An arginine on one of the target's helices was the most distinctive residue of this site: in the starting model, the tail of the binder gathered around it and offered it backbone hydrogen bonds. The target was an M35 family metallo-endopeptidase from Burkholderiaceae, possibly a single domain of it, and the binder was a helical minibinder of 64 residues.

Target sequence: MQLRDEGADLVKERLNRLAEWAPEERRRVWTWFGVSDHEIRHTLITGLTATLGVMRSLGPGNFLRADPVLDRSLGCLPTNKNVGTVAHVCGPDTETHTISIHEEFCTIRDRSRAATSKLSTIIHECTHFKDTFGASDPKYGITRFLPEWGQCNPEMAIKNADSISAYVIWLD

Starting binder sequence: MKVKYDQKMVDDFYEEIRRQHPGLSDKQFALVVRNTERDLVQMAEEGIDLINLTLEEFKAWLRQ

All structures and outcomes below were predicted by a structural model, and none was verified by measurement. Each variant was made from, and compared with, the working design, meaning the best binder up to that point.

The first replacement was H21F. Binder His21, in the loop after helix 1, lay against target Arg65 and Asp67 and hydrogen-bonded to the aspartate. The binder bearing H21F was predicted to perform like the working design and was not kept. Phe21 held both neighbours and reached target Leu70, but the bond to Asp67 disappeared, as did one from the backbone of binder Gln20 to Arg65. Added nonpolar contact may have offset those losses.

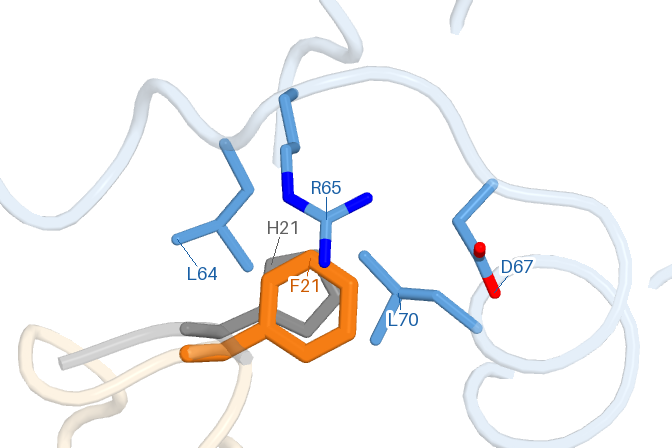
H21F, with the old side chain in gray, the new one in orange, and target Leu64, Arg65, Asp67 and Leu70 in blue. Dashes in these pictures mark polar contacts in a single prediction; only those that persist from model to model count as bonds in the text.

V32Y changed a valine on binder helix 2 that rested against target Ser73. According to the model, it greatly decreased binding. The binder could not be placed reliably, so no new contacts could be read. A tyrosine ring was probably too large for the space against the target helix.

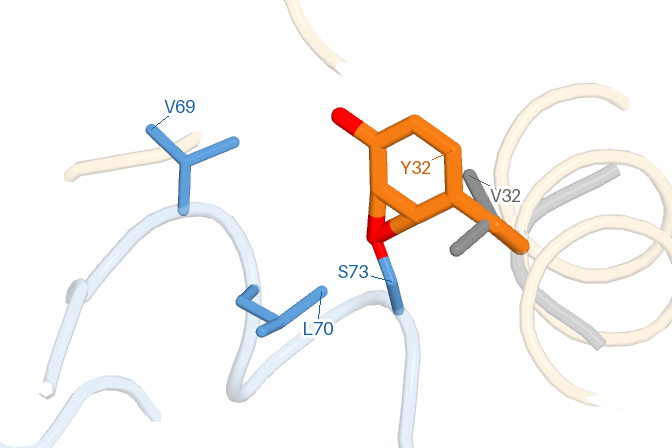
V32Y beside target Val69, Leu70 and Ser73.

Q28S shortened a helix 2 glutamine that touched target Thr96 and hydrogen-bonded to target Thr98 and the backbone of Gly61. The predicted direction for binding was downward. Ser28 still touched Thr96 but made neither bond, although binder His21 gained contact with target Leu70. Serine was presumably too short to bridge the two partners.

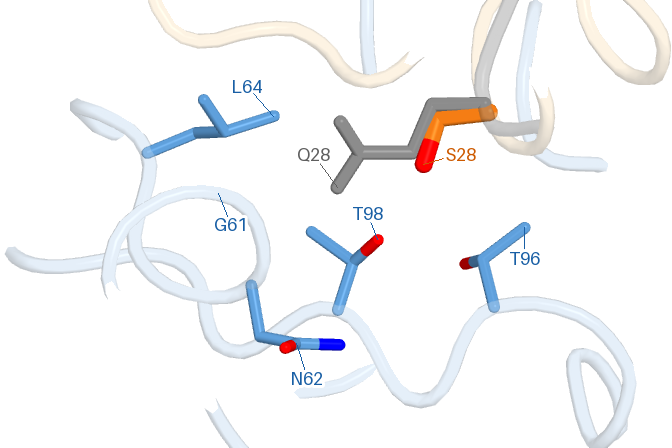
Q28S among target Gly61, Asn62, Leu64, Thr96 and Thr98.

H21R returned to the binder histidine beside target Arg65 and Asp67. This variant was predicted to fall far short of the working design. It gave no dependable binding geometry. Arginine could in principle have paired with Asp67, but its length and its positive charge near Arg65 may have suited the spot less than a ring did.

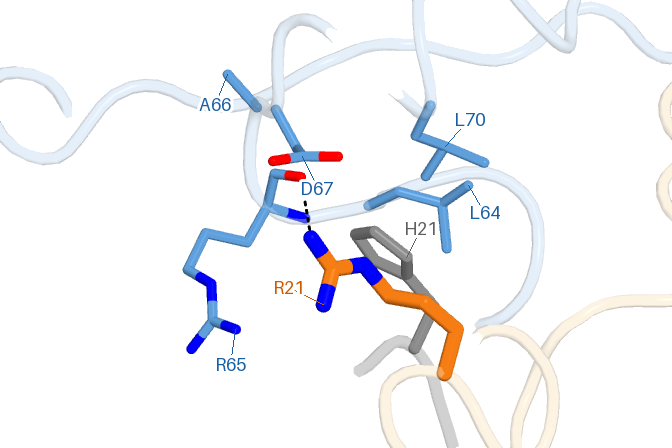
H21R near target Leu64, Arg65, Ala66, Asp67 and Leu70.

V32R put a long, charged side chain in place of the binder valine on target Ser73. In the model, binding fell sharply, and the arrangement of the complex was uncertain. Since tyrosine and arginine differ in chemistry but share bulk, lack of room was the simplest explanation for both results.

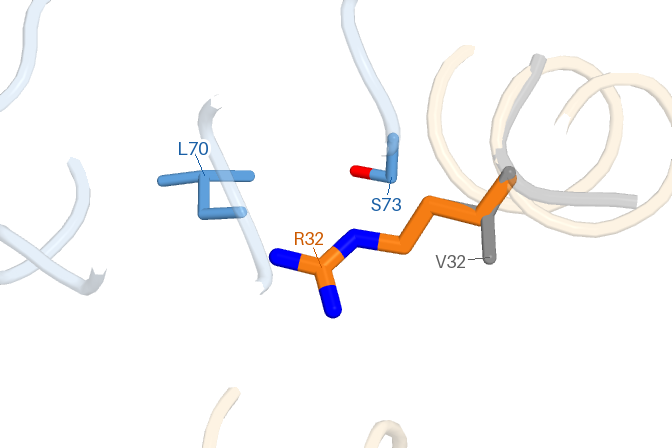
V32R beside target Leu70 and Ser73.

Q20I replaced a helix 1 glutamine that hydrogen-bonded to target Arg65 through both backbone and side chain. Computed binding showed no clear shift, and the working design stayed as it was. Ile20 lost those bonds and only grazed target Asp67, while binder Lys59 met target Val69. Either the bonds were worth little or the new contact made up for them.

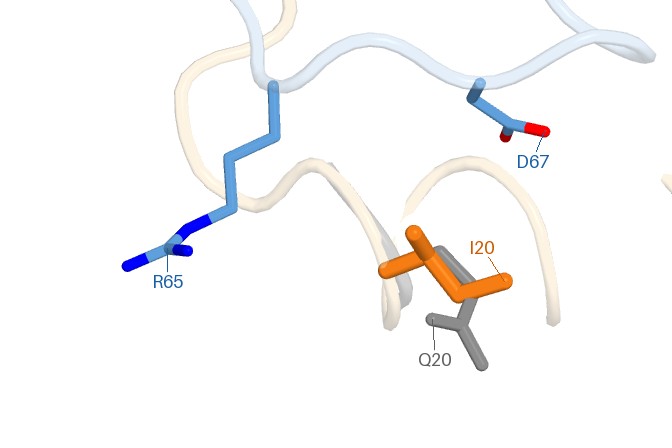
Q20I with target Arg65 and Asp67.

N35L and L62F came together. Binder Asn35, on helix 2, touched target Ser73 and hydrogen-bonded to its backbone; binder Leu62, on helix 3, lay against target Arg72 and bonded to it through its own backbone. The binder bearing both was predicted to underperform the working design by a wide margin. No trustworthy pose emerged. The lost polar group, the added ring or both could have been responsible.

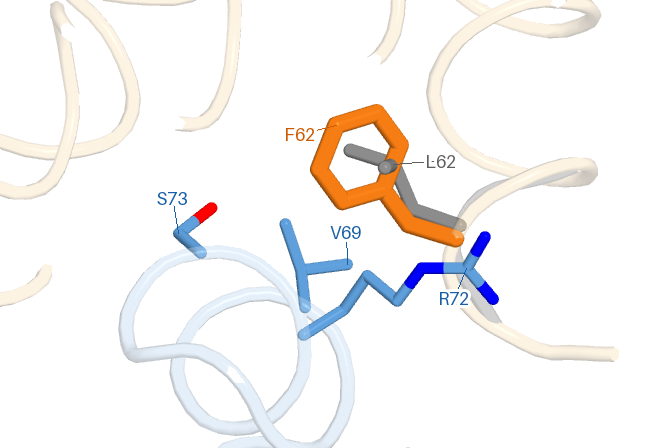
L62F near target Val69, Arg72 and Ser73.

W61I replaced a helix 3 tryptophan that lay against target Arg72 and gave it a backbone hydrogen bond. According to the model, binding decreased. Ile61 scarcely reached the arginine. Binder Gln64 also lost its bond to Arg72, and binder Lys27 its packing against target Glu95, though binder Asp39 gained a salt bridge to Arg72. The broad indole may have helped hold the arginine against the binder's tail.

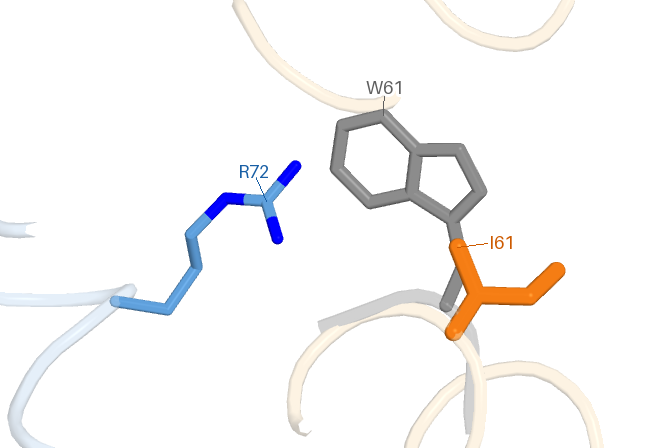
W61I beside target Arg72.

N35S shortened the binder asparagine that touched target Ser73 and bonded to its backbone. The predicted direction was upward, and this variant became the working design. Ser35 hydrogen-bonded to the Ser73 side chain. Binder Ile17 and His21 gained contact with target Leu70, and binder Leu24 with target Leu64. Meanwhile binder Leu31 drew away from target Leu74, and target Arg72 lost its bond to Trp61 and its packing with Leu62. The smaller residue seemed to let the binder settle differently, which may have mattered more than any one bond.

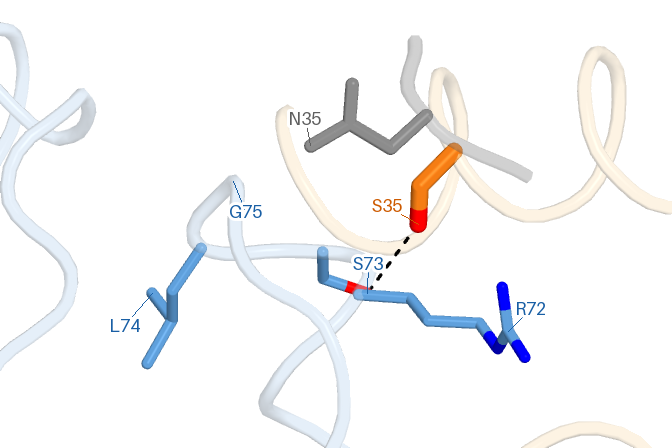
N35S with target Arg72, Ser73, Leu74 and Gly75.

H21F was then paired with D39N. Binder His21 now hydrogen-bonded to target Asp67 and touched both it and Leu70, while binder Asp39, on helix 2, only brushed target Arg72. The binder bearing the pair was predicted to outperform the working design, and both replacements were carried forward.

Phe21 nestled among target Leu64, Arg65, Asp67 and Leu70, and Asn39 hydrogen-bonded to the Arg72 backbone. Binder Leu31 met target Leu74 and Asp93, Ser35 shifted its bond to the Ser73 backbone, and Ile17 and Leu24 gave up their recent contacts. Unlike aspartate, asparagine can donate a hydrogen bond to a backbone carbonyl, which plausibly helped. However, H21F had been neutral only in a different background and D39N was not tried alone, so neither could take the credit.

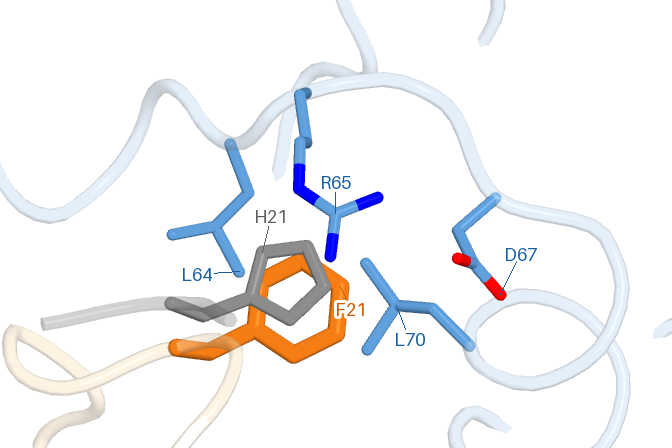
H21F among target Leu64, Arg65, Asp67 and Leu70.

L62R replaced the binder leucine that now sat against target Val69 and Arg72. The model indicated a large decrease in binding and could not settle on a pose. A positive charge next to Arg72, along with the loss of a nonpolar partner for Val69, was a likely cause.

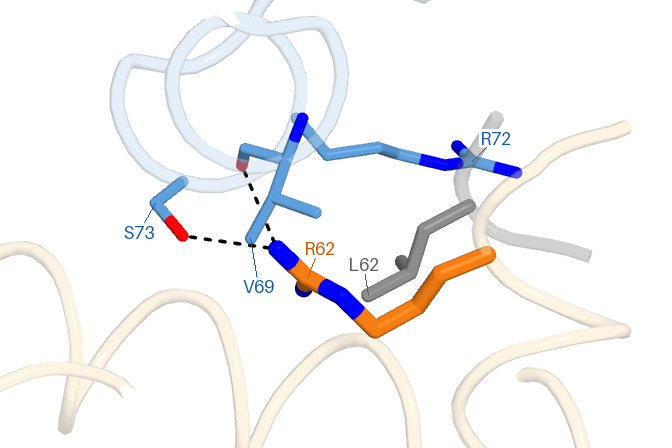
L62R near target Val69, Arg72 and Ser73.

Q64Y changed the binder's C-terminal residue, whose backbone hydrogen-bonded to target Arg72. Predicted binding moved steeply downward. Tyr64 made only glancing contact with the arginine, and binder Gln20 lost its bond to target Arg65. The ring found no surface to lie on and may have drawn the chain end out of position.

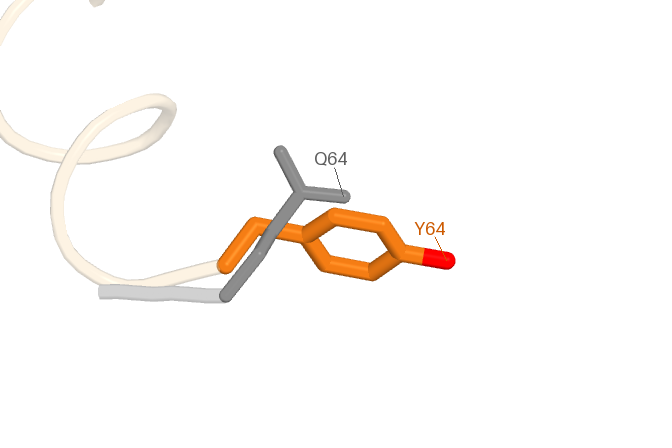
Close-up of Q64Y, with no target residue near enough to be drawn.

S35N restored the original residue at binder position 35, where serine was touching target Ser73 and hydrogen-bonding to the backbones of Ser73 and Gly75. This variant was predicted to outperform the working design and took its place. Asn35 kept the contact with Ser73 and bonded to the backbones of Ser73 and Leu74. Serine had been favored before Phe21 and Asn39 arrived, so the preference apparently depended on how the rest of the binder sat. The contacts alone did not explain the reversal.

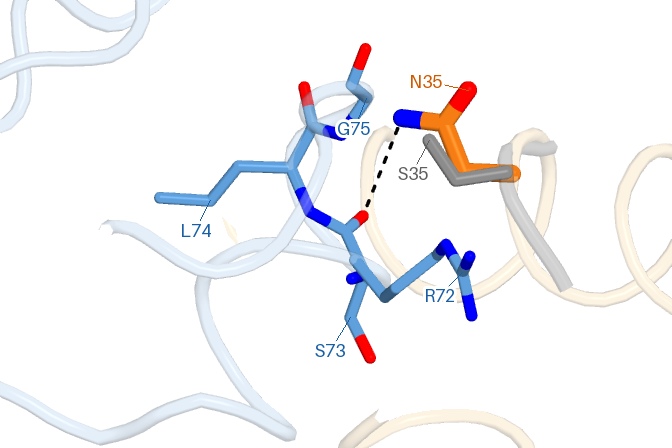
S35N with target Arg72, Ser73, Leu74 and Gly75.

I17Y enlarged a helix 1 isoleucine that only skimmed target Val69. According to the model, it decreased binding greatly. Tyr17 did reach target Leu70 and Ser73, hydrogen-bonding to the latter. But binder Phe21 lost contact with target Arg65 and Asp67, and Gln20 switched its bond from Arg65 to Asp67. The tyrosine probably gained its contacts by unseating the neighbouring binder loop.

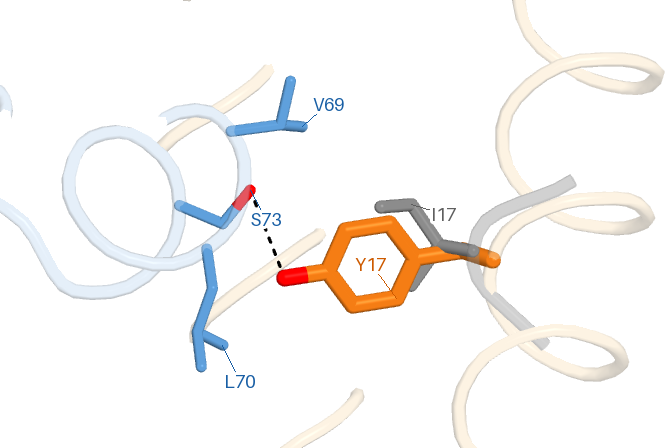
I17Y beside target Val69, Leu70 and Ser73.

L31A trimmed a helix 2 leucine lodged among target Leu74, Asp93 and Thr96. The expected direction for binding was downward. Ala31 made only faint contact with target Ser73, Leu74 and Thr96, and binder Asn35 touched Leu74 but no longer bonded to its backbone. A methyl group probably left empty much of the space that leucine had filled.

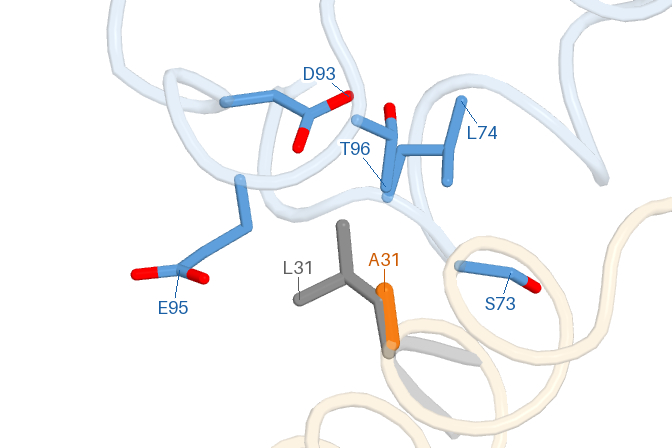
L31A among target Ser73, Leu74, Asp93, Glu95 and Thr96.

Q64F revisited the terminal binder glutamine with its backbone bond to target Arg72. The binder bearing it was predicted to do far worse than the working design. Phe64 hardly met the arginine, and no other contact changed. Both aromatic replacements had lost the terminal bond, suggesting that it mattered, although this alone did not readily explain so large a drop.

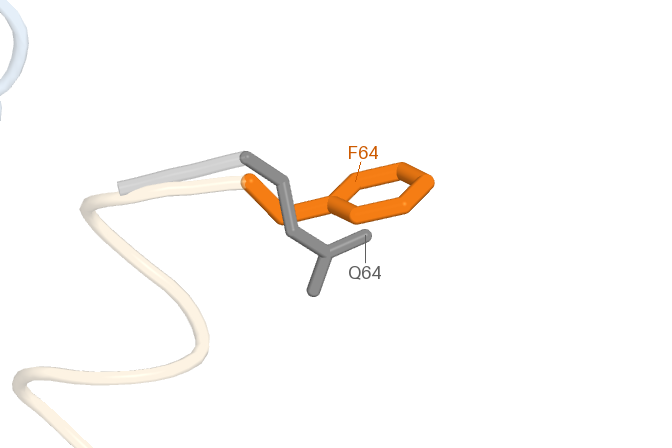
Close-up of Q64F, with no target residue near enough to be drawn.

F21Y and L62V were made together. Binder Phe21 lay among target Leu64, Arg65, Asp67 and Leu70, while binder Leu62 touched target Val69 and Arg72 and bonded to the arginine through its backbone. In the model, the pair sharply reduced binding, and no reliable complex was obtained. The added hydroxyl may have crowded the ring's site, or valine, shorter and less suited to a helix, may have disturbed the tail. The two effects could not be separated.

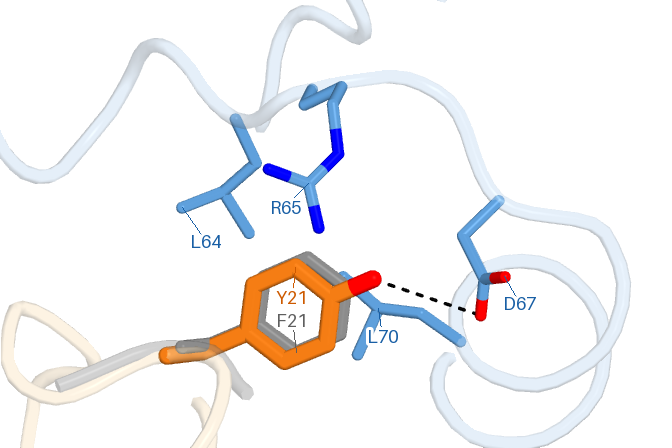
F21Y among target Leu64, Arg65, Asp67 and Leu70.

The best design overall was the one reached with S35N. It differed from the start only by H21F and D39N, since position 35 had returned to asparagine. It was predicted to bind far better than the starting binder, and its interface was modelled with confidence.

Final binder sequence: MKVKYDQKMVDDFYEEIRRQFPGLSDKQFALVVRNTERNLVQMAEEGIDLINLTLEEFKAWLRQ

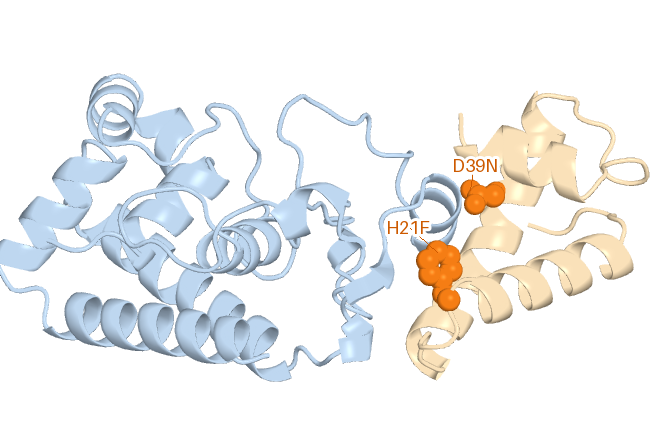
The whole final complex, with the target in pale blue, the binder in pale orange, and the side chains from H21F and D39N as orange spheres.

The predictions favored a binder whose helix 2 combined close packing with hydrogen bonds to the target's backbone. That meant a glutamine at position 28, long enough to reach target Gly61 and Thr98; a leucine at 31 against Leu74, Asp93 and Thr96; and a compact valine at 32 over Ser73. Neutral hydrogen-bond donors at 35 and 39 suited the backbone from Arg72 to Leu74, with the choice between serine and asparagine at 35 depending on the other replacements. Binder Lys27 and Arg34 engaged target Glu95 but were never varied.

Beyond that helix, the predictions favored phenylalanine at binder position 21, in company with Asn39, to cover the patch around target Leu64 and Leu70. They also favored keeping Trp61, Leu62 and Gln64, whose backbones held target Arg72, whereas position 20 tolerated isoleucine. They disfavored bulky side chains at 17 and 32, arginine at 21 or 62 beside the target's own arginines, aromatic rings at 64, and smaller residues at 28, 31 and 61.